The target is a stress-response A/B barrel domain-containing protein from Pseudomonas.

Target sequence: MSVHSVIIVWLKEPTNEEHIARLTRACESLRDIPGVREVRFGPRAELDRVSPADDTFDFGTIVTFDSLQAARDYGPHPIHQQAAQVNLQLVERFHSFYFET

Starting nanobody (VHH), numbered sequentially along the chain: QVQLQESGGGLVQAGDSLRLSCAASGRISIDTALGWFRQAPGKEREFVAASFVLDVLADSVKGRFTISRNNAKNTVYLQMNSLKPEDTAVYYCVAGRFTRFDALYKPEAYDYWGQGTQVTVSS

All structures and binding effects described here are inferred by computation, and none is measured.

On a first pass, L54A/R97Q is predicted to help binding. In the binder's CDR2, Leu54 lies against Ala84, Gln85 and Leu88 of a target helix. The smaller alanine keeps only Ala84, but the backbone of neighboring Asp55 gains a hydrogen bond to target Gln85, perhaps because the loop can settle closer. Position 97 in CDR3 has no stable contact before or after, though an indirect contribution is possible. This candidate becomes the template.

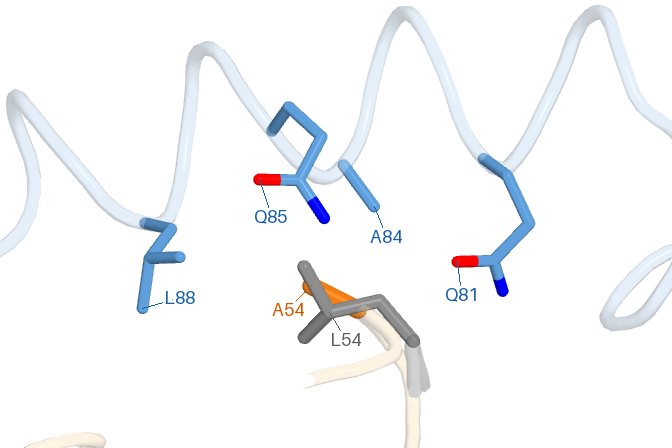
L54A beside target Gln81, Ala84, Gln85 and Leu88, with the old side chain in gray, the new one in orange and target residues in blue. Each close-up shows one of several predicted models, with close polar atoms joined by dashes; the discussion ignores those that don't recur across predictions.

Applied to the template, F52R/T99V yields a much looser predicted binder. Phe52 in CDR2 normally rests on target Phe94, while Thr99 in CDR3 pairs backbone to backbone with that same strand residue and touches His95. The candidate has no reliable modelled pose. Placing a charge against an aromatic ring's nonpolar surroundings may be costly, but the two changes cannot be separated.

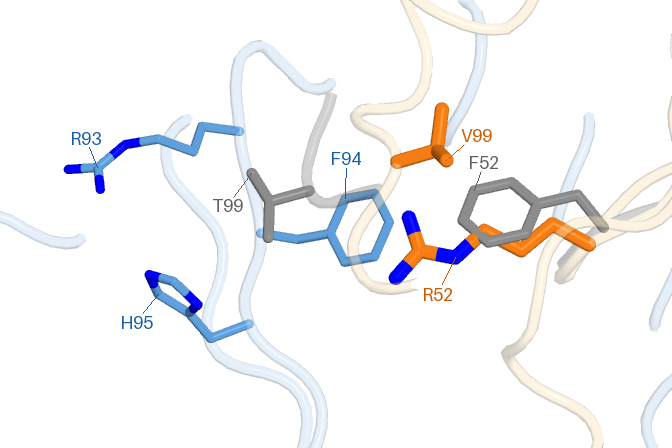
F52R/T99V laid onto the template's pose, near target Arg93, Phe94 and His95.

In the R100A/F101L candidate, the computed interaction is greatly weakened. Alanine at CDR3 position 100 gives up the salt bridge to target Glu92 and scarcely reaches Arg93. Phe101 spans target Asn87, Leu88, Val91 and Phe94, whereas leucine retains only Leu88 and Phe94. Binder Val53 also loses its backbone hydrogen bond to Gln81. Lost charge pairing and thinner packing probably both contribute.

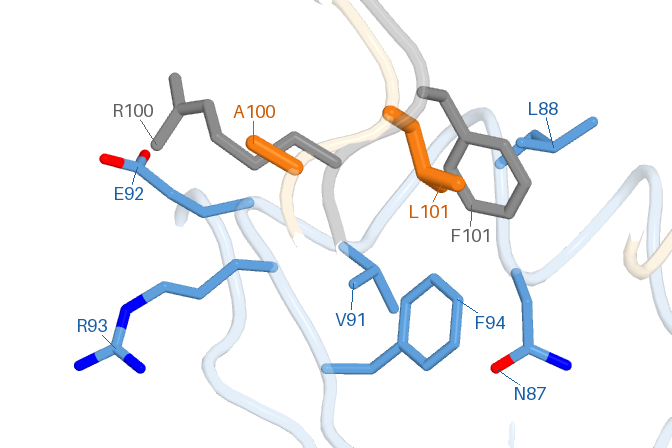
R100A/F101L with target Asn87, Leu88 and Val91 through Phe94.

Under V53F/A54P, predicted affinity hardly moves. Phe53 reaches Ile7 on a target strand, but the backbone hydrogen bond that Val53 makes to Gln81 is gone. Pro54 extends the contact with target Ala84 to Gln85 and Leu88. Added packing may roughly offset the lost bond, and the template is unchanged.

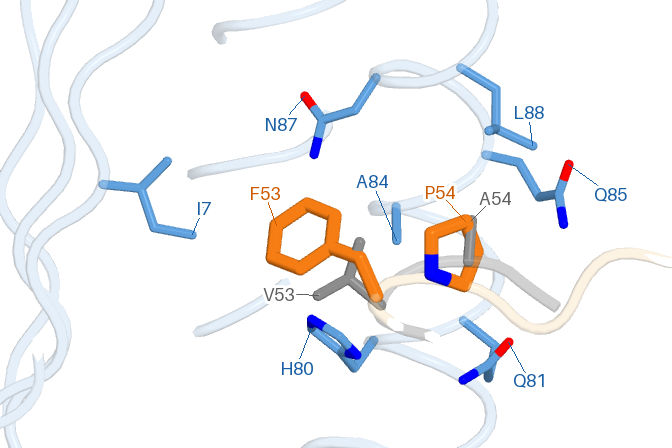
V53F/A54P among target Ile7, Gln81, Ala84, Gln85 and Leu88.

Against the template, T99S/F101S loses heavily on predicted affinity. No dependable pose emerges. Serine could in principle keep the backbone pairing of Thr99 with target Phe94, but it is too small and polar to replace the Phe101 ring against Leu88, Val91 and Phe94. Position 101 is therefore the likelier source of the loss.

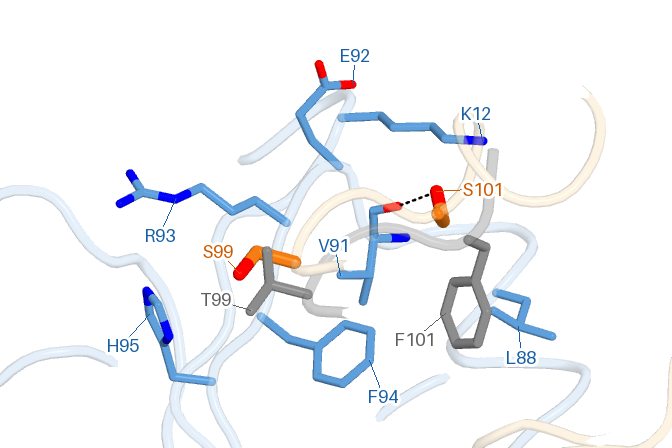
T99S/F101S near target Leu88, Val91, Phe94 and His95.

I30L/D31L seems, by prediction, to hurt binding severely. In the template's CDR1, Ile30 leans on target Tyr98, and Asp31 grazes Ser96 and Tyr98. Neither leucine holds a contact. Altered branching and the loss of a polar group may unseat the loop, although such modest contacts do not fully explain so large a drop.

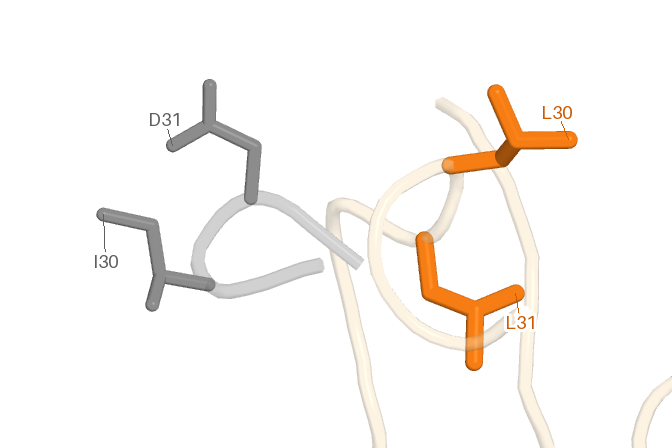
I30L/D31L with the old binder laid onto the new pose, where no target residue is near enough to draw.

Introducing F52S/A54S gives a binder expected to be far looser. Ser54 donates a hydrogen bond to the backbone of target Ala84 and touches Leu88, and framework Asn71 gains contact with target Arg72. However, Ser52 no longer reaches Phe94, and Val53 loses its backbone bond to Gln81. The new contacts apparently cannot make up for the missing ring and that bond.

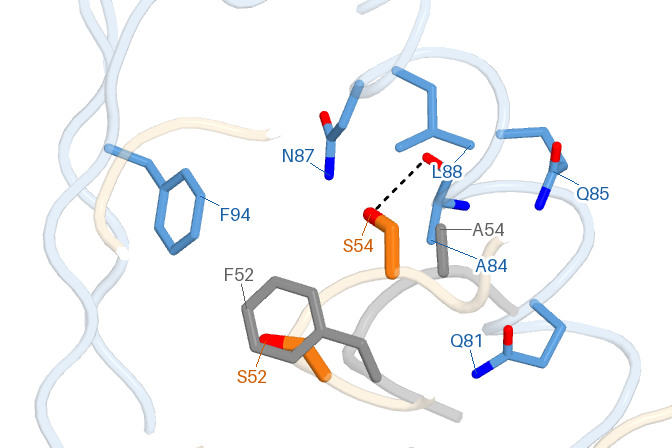
F52S/A54S with target Gln81, Ala84, Leu88 and Phe94.

With F52I/V53P, the modelled interaction is sharply weakened. The candidate finds no convincing pose. Isoleucine is hydrophobic but lacks the flat face that Phe52 offers target Phe94. Proline restricts the backbone and has no amide hydrogen, which could disturb the stretch of CDR2 that bonds to target Gln81.

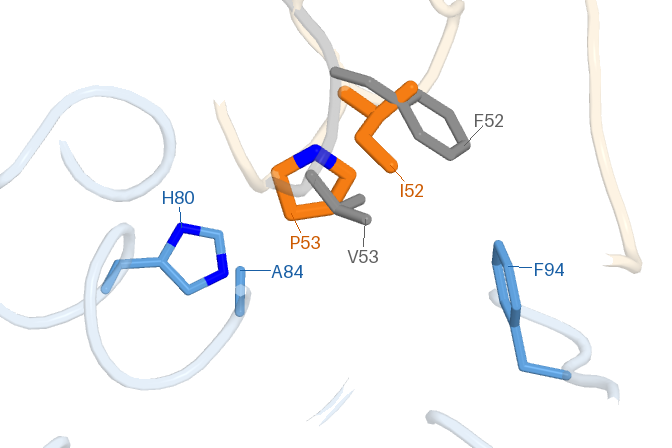
F52I/V53P near target His80, Ala84 and Phe94.

Under F52W/T99W, computed affinity falls steeply. Both positions meet target Phe94 in the template, and with two bulky indoles no pose is trustworthy. Crowding is a plausible cause. Smaller, charged and larger replacements for binder Phe52 have now all fared badly, though always alongside another change.

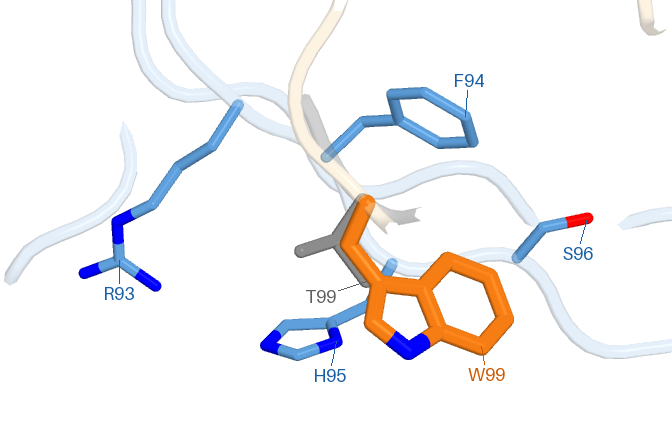
T99W beside the target strand from Arg93 to Ser96.

Compared with the template, D31L/F101H loses by a wide margin in predicted affinity. Its placement on the target is unresolved. Histidine keeps a ring at position 101, but a smaller, more polar one that may suit target Leu88, Val91 and Phe94 poorly. Leu31 also removes the carboxylate near target Ser96, so either change could be responsible.

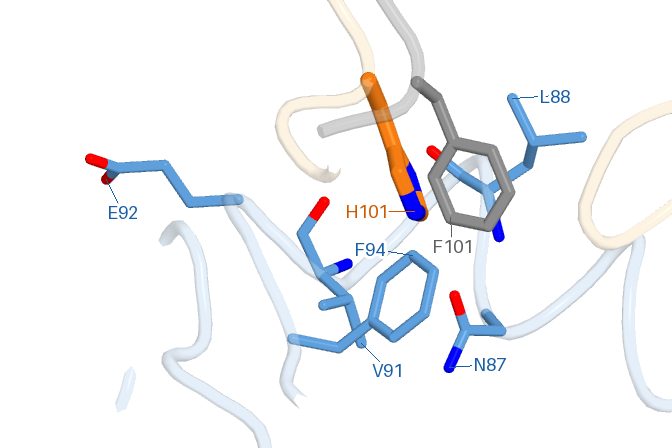
F101H with target Asn87, Leu88, Val91 and Phe94.

An initial look at V53I/D55N suggests a gain in predicted binding. Ile53 keeps the backbone hydrogen bond to target Gln81 and, being slightly longer, also reaches Phe94. Asn55 retains the backbone bonds to Gln81 and Gln85 and adds a side-chain bond to Gln81, consistent with an amide's ability to donate as well as accept. The backbone of binder Phe52 also bonds to Gln81. Both changes are carried into the template.

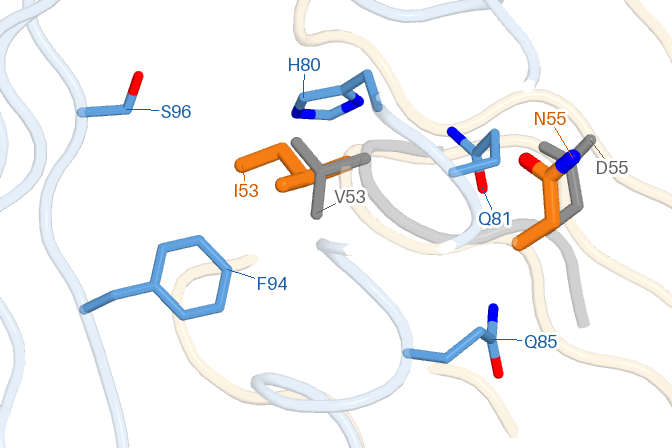
V53I/D55N with target Gln81, Gln85 and Phe94.

N55T/F98Y, applied to this template, yields a far looser binder in the model. No credible pose remains. Threonine lacks the amide that Asn55 presents to target Gln81, and its branching may disturb the backbone bonds to Gln81 and Gln85. Binder Phe98 in CDR3 only brushes target Phe94, so its contacts say little about the effect of an added hydroxyl.

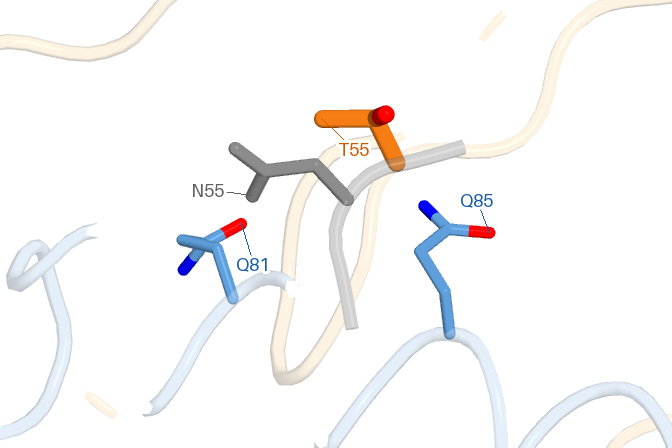
N55T beside target Gln81 and Gln85.

In the A54L/F101I candidate, the predicted interaction is much weaker. It too lacks a reliable pose. Leu54 is accommodated in the starting design, which points toward Ile101, although the neighboring residues now differ. A short, branched side chain probably cannot span target Asn87, Leu88, Val91 and Phe94 as phenylalanine does.

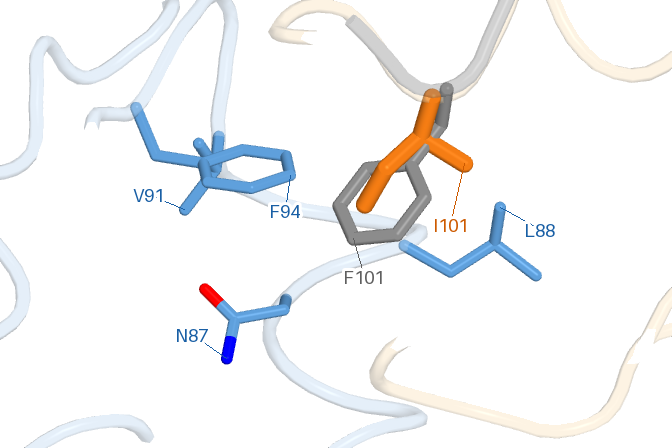
F101I with target Asn87, Leu88, Val91 and Phe94.

Under F101Y/Y110W, predicted affinity moves upward. Tyr101 keeps a ring against target Asn87, Leu88 and Phe94 and adds a hydrogen bond to Asn87, while the Val91 contact and the bond from binder Phe52 to Gln81 lapse. Tyrosine seems suited to a nonpolar patch with a polar rim. Position 110 in CDR3 has no lasting target contact with either residue, and its share of the gain is unknown. This candidate becomes the template.

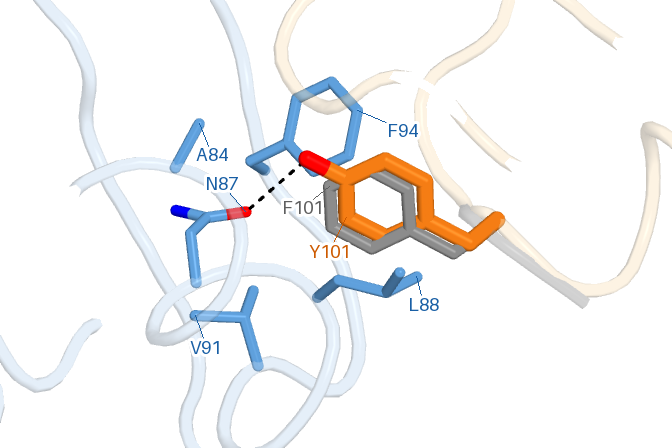
F101Y with target Ala84, Asn87, Leu88, Val91 and Phe94.

Against the template, I53N/T99Y roughly ties on computed affinity. Asn53 keeps the Gln81 backbone bond and the Phe94 contact, and trades packing on target Ile7 for a hydrogen bond to Asn87. Meanwhile, binder Tyr101 loses its own bond to Asn87, and Asp31 loses one it now makes to target Ser96 in the template. Tyr99 preserves the backbone pairing with Phe94 and the His95 contact, so threonine appears dispensable there. Neither change is kept.

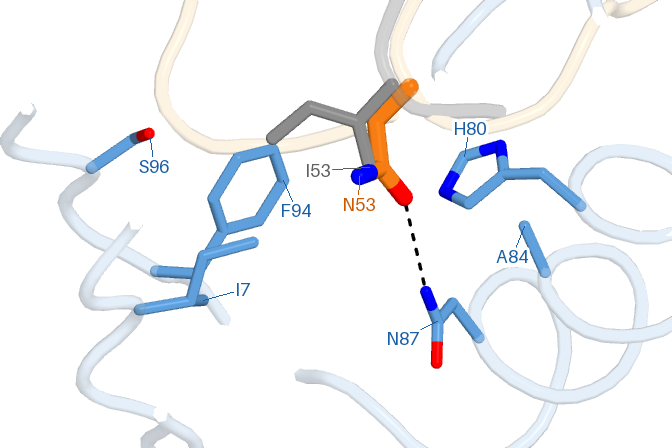
I53N among target Ile7, Asn87, Phe94 and Ser96.

R100Y/Y101Q is predicted to hurt binding badly. The model cannot settle on a pose. Tyrosine at position 100 has no positive charge to pair with target Glu92. Glutamine at 101 might still bond to Asn87, but it offers no ring to Leu88 and Phe94, so two adjacent anchors are probably lost together.

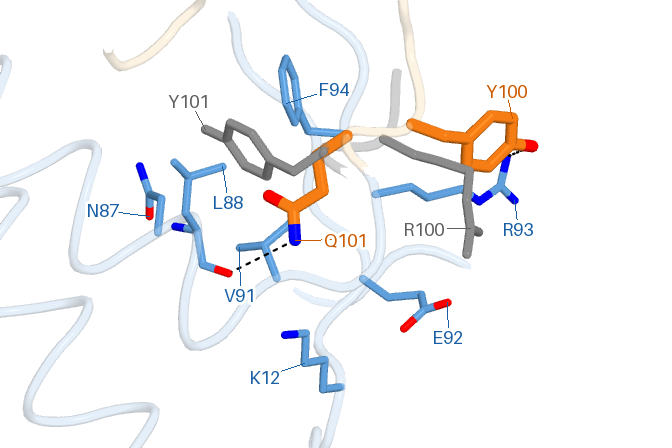
R100Y/Y101Q near target Asn87, Leu88, Glu92, Arg93 and Phe94.

Making A54V/Y101L yields a looser predicted binder. Val54 adds target Gln85 to the Ala84 and Leu88 contacts that alanine has in this template, and binder Phe52 regains its backbone bond to Gln81. Leu101 still touches Asn87, Leu88 and Phe94 but cannot hydrogen bond to Asn87. The loss is milder than when leucine accompanies R100A, consistent with a role for the Glu92 salt bridge, though the candidates differ elsewhere too.

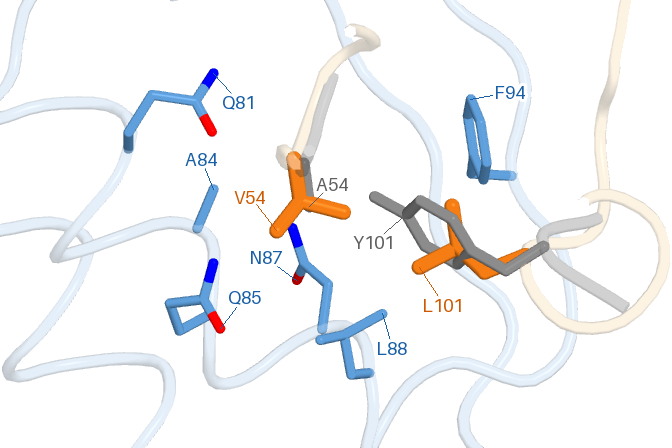
A54V/Y101L with target Ala84, Gln85, Asn87, Leu88 and Phe94.

In the D31L/F98M candidate, the computed interaction is greatly weakened. Leu31 forfeits the hydrogen bond to target Ser96 and the packing on Tyr98, and Met98 loses a faint contact with Phe94. Binder Ile30 leaves target Arg72 and Tyr98, Tyr101 leaves Phe94, and Arg100 comes close to the like charge of target Arg93. A new contact between Ala54 and Gln85 evidently does little to compensate. Every candidate carrying D31L fares poorly, which suggests that Asp31 helps seat CDR1, although the change is never tested alone.

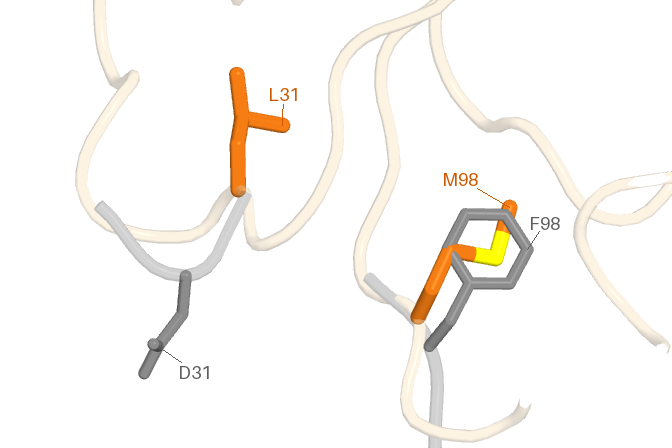
D31L/F98M with the old binder laid onto the new pose, with no target residue close enough to show.

The best design overall is the template carrying V53I/L54A/D55N/R97Q/F101Y/Y110W. It is predicted to bind far better than the starting nanobody, and its interface is modelled with confidence.

Final sequence: QVQLQESGGGLVQAGDSLRLSCAASGRISIDTALGWFRQAPGKEREFVAASFIANVLADSVKGRFTISRNNAKNTVYLQMNSLKPEDTAVYYCVAGQFTRYDALYKPEAWDYWGQGTQVTVSS

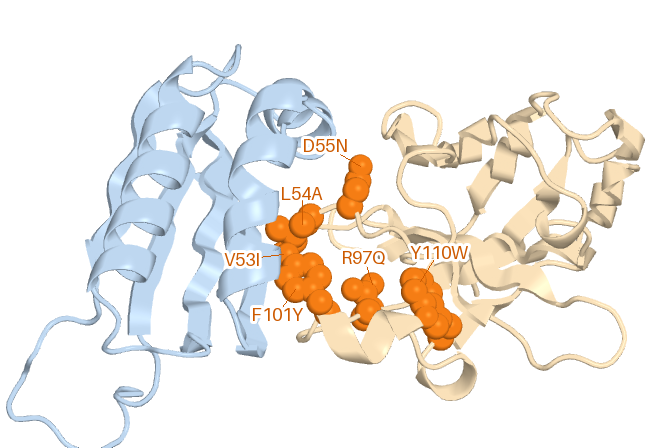
The whole final complex, with the target in pale blue, the binder in pale orange and side chains that differ from the start as orange spheres.

The predictions favor a binder that grips both the target strand around Phe94 and the helix from Gln81 to Leu88. In CDR3, they favor a backbone at position 99 that pairs with Phe94, arginine at 100 for Glu92, and a six-membered aromatic ring at 101. Tyrosine, which also bonds to Asn87, appears the best fit there.

In CDR2, they favor phenylalanine at 52 against target Phe94, and a residue at 53, such as isoleucine, that adds packing while keeping the backbone bond to Gln81. Alanine suits position 54 against the helix, though proline is tolerated in one pairing. Asparagine suits 55, whose backbone bonds to Gln81 and Gln85. Binder Ile30 and Asp31 hold the edge formed by target Arg72, Ser96 and Tyr98, with support from framework Asn71 at Arg72, while binder Val56 covers Leu88.

The predictions argue against replacing binder Phe52, removing the charge at 100, placing small, aliphatic or strongly polar residues at 101, and putting leucine at 31. They also counsel caution with proline at 53, threonine at 55 and changes to binder Phe98. Because all changes come in pairs, each single-position preference remains an inference.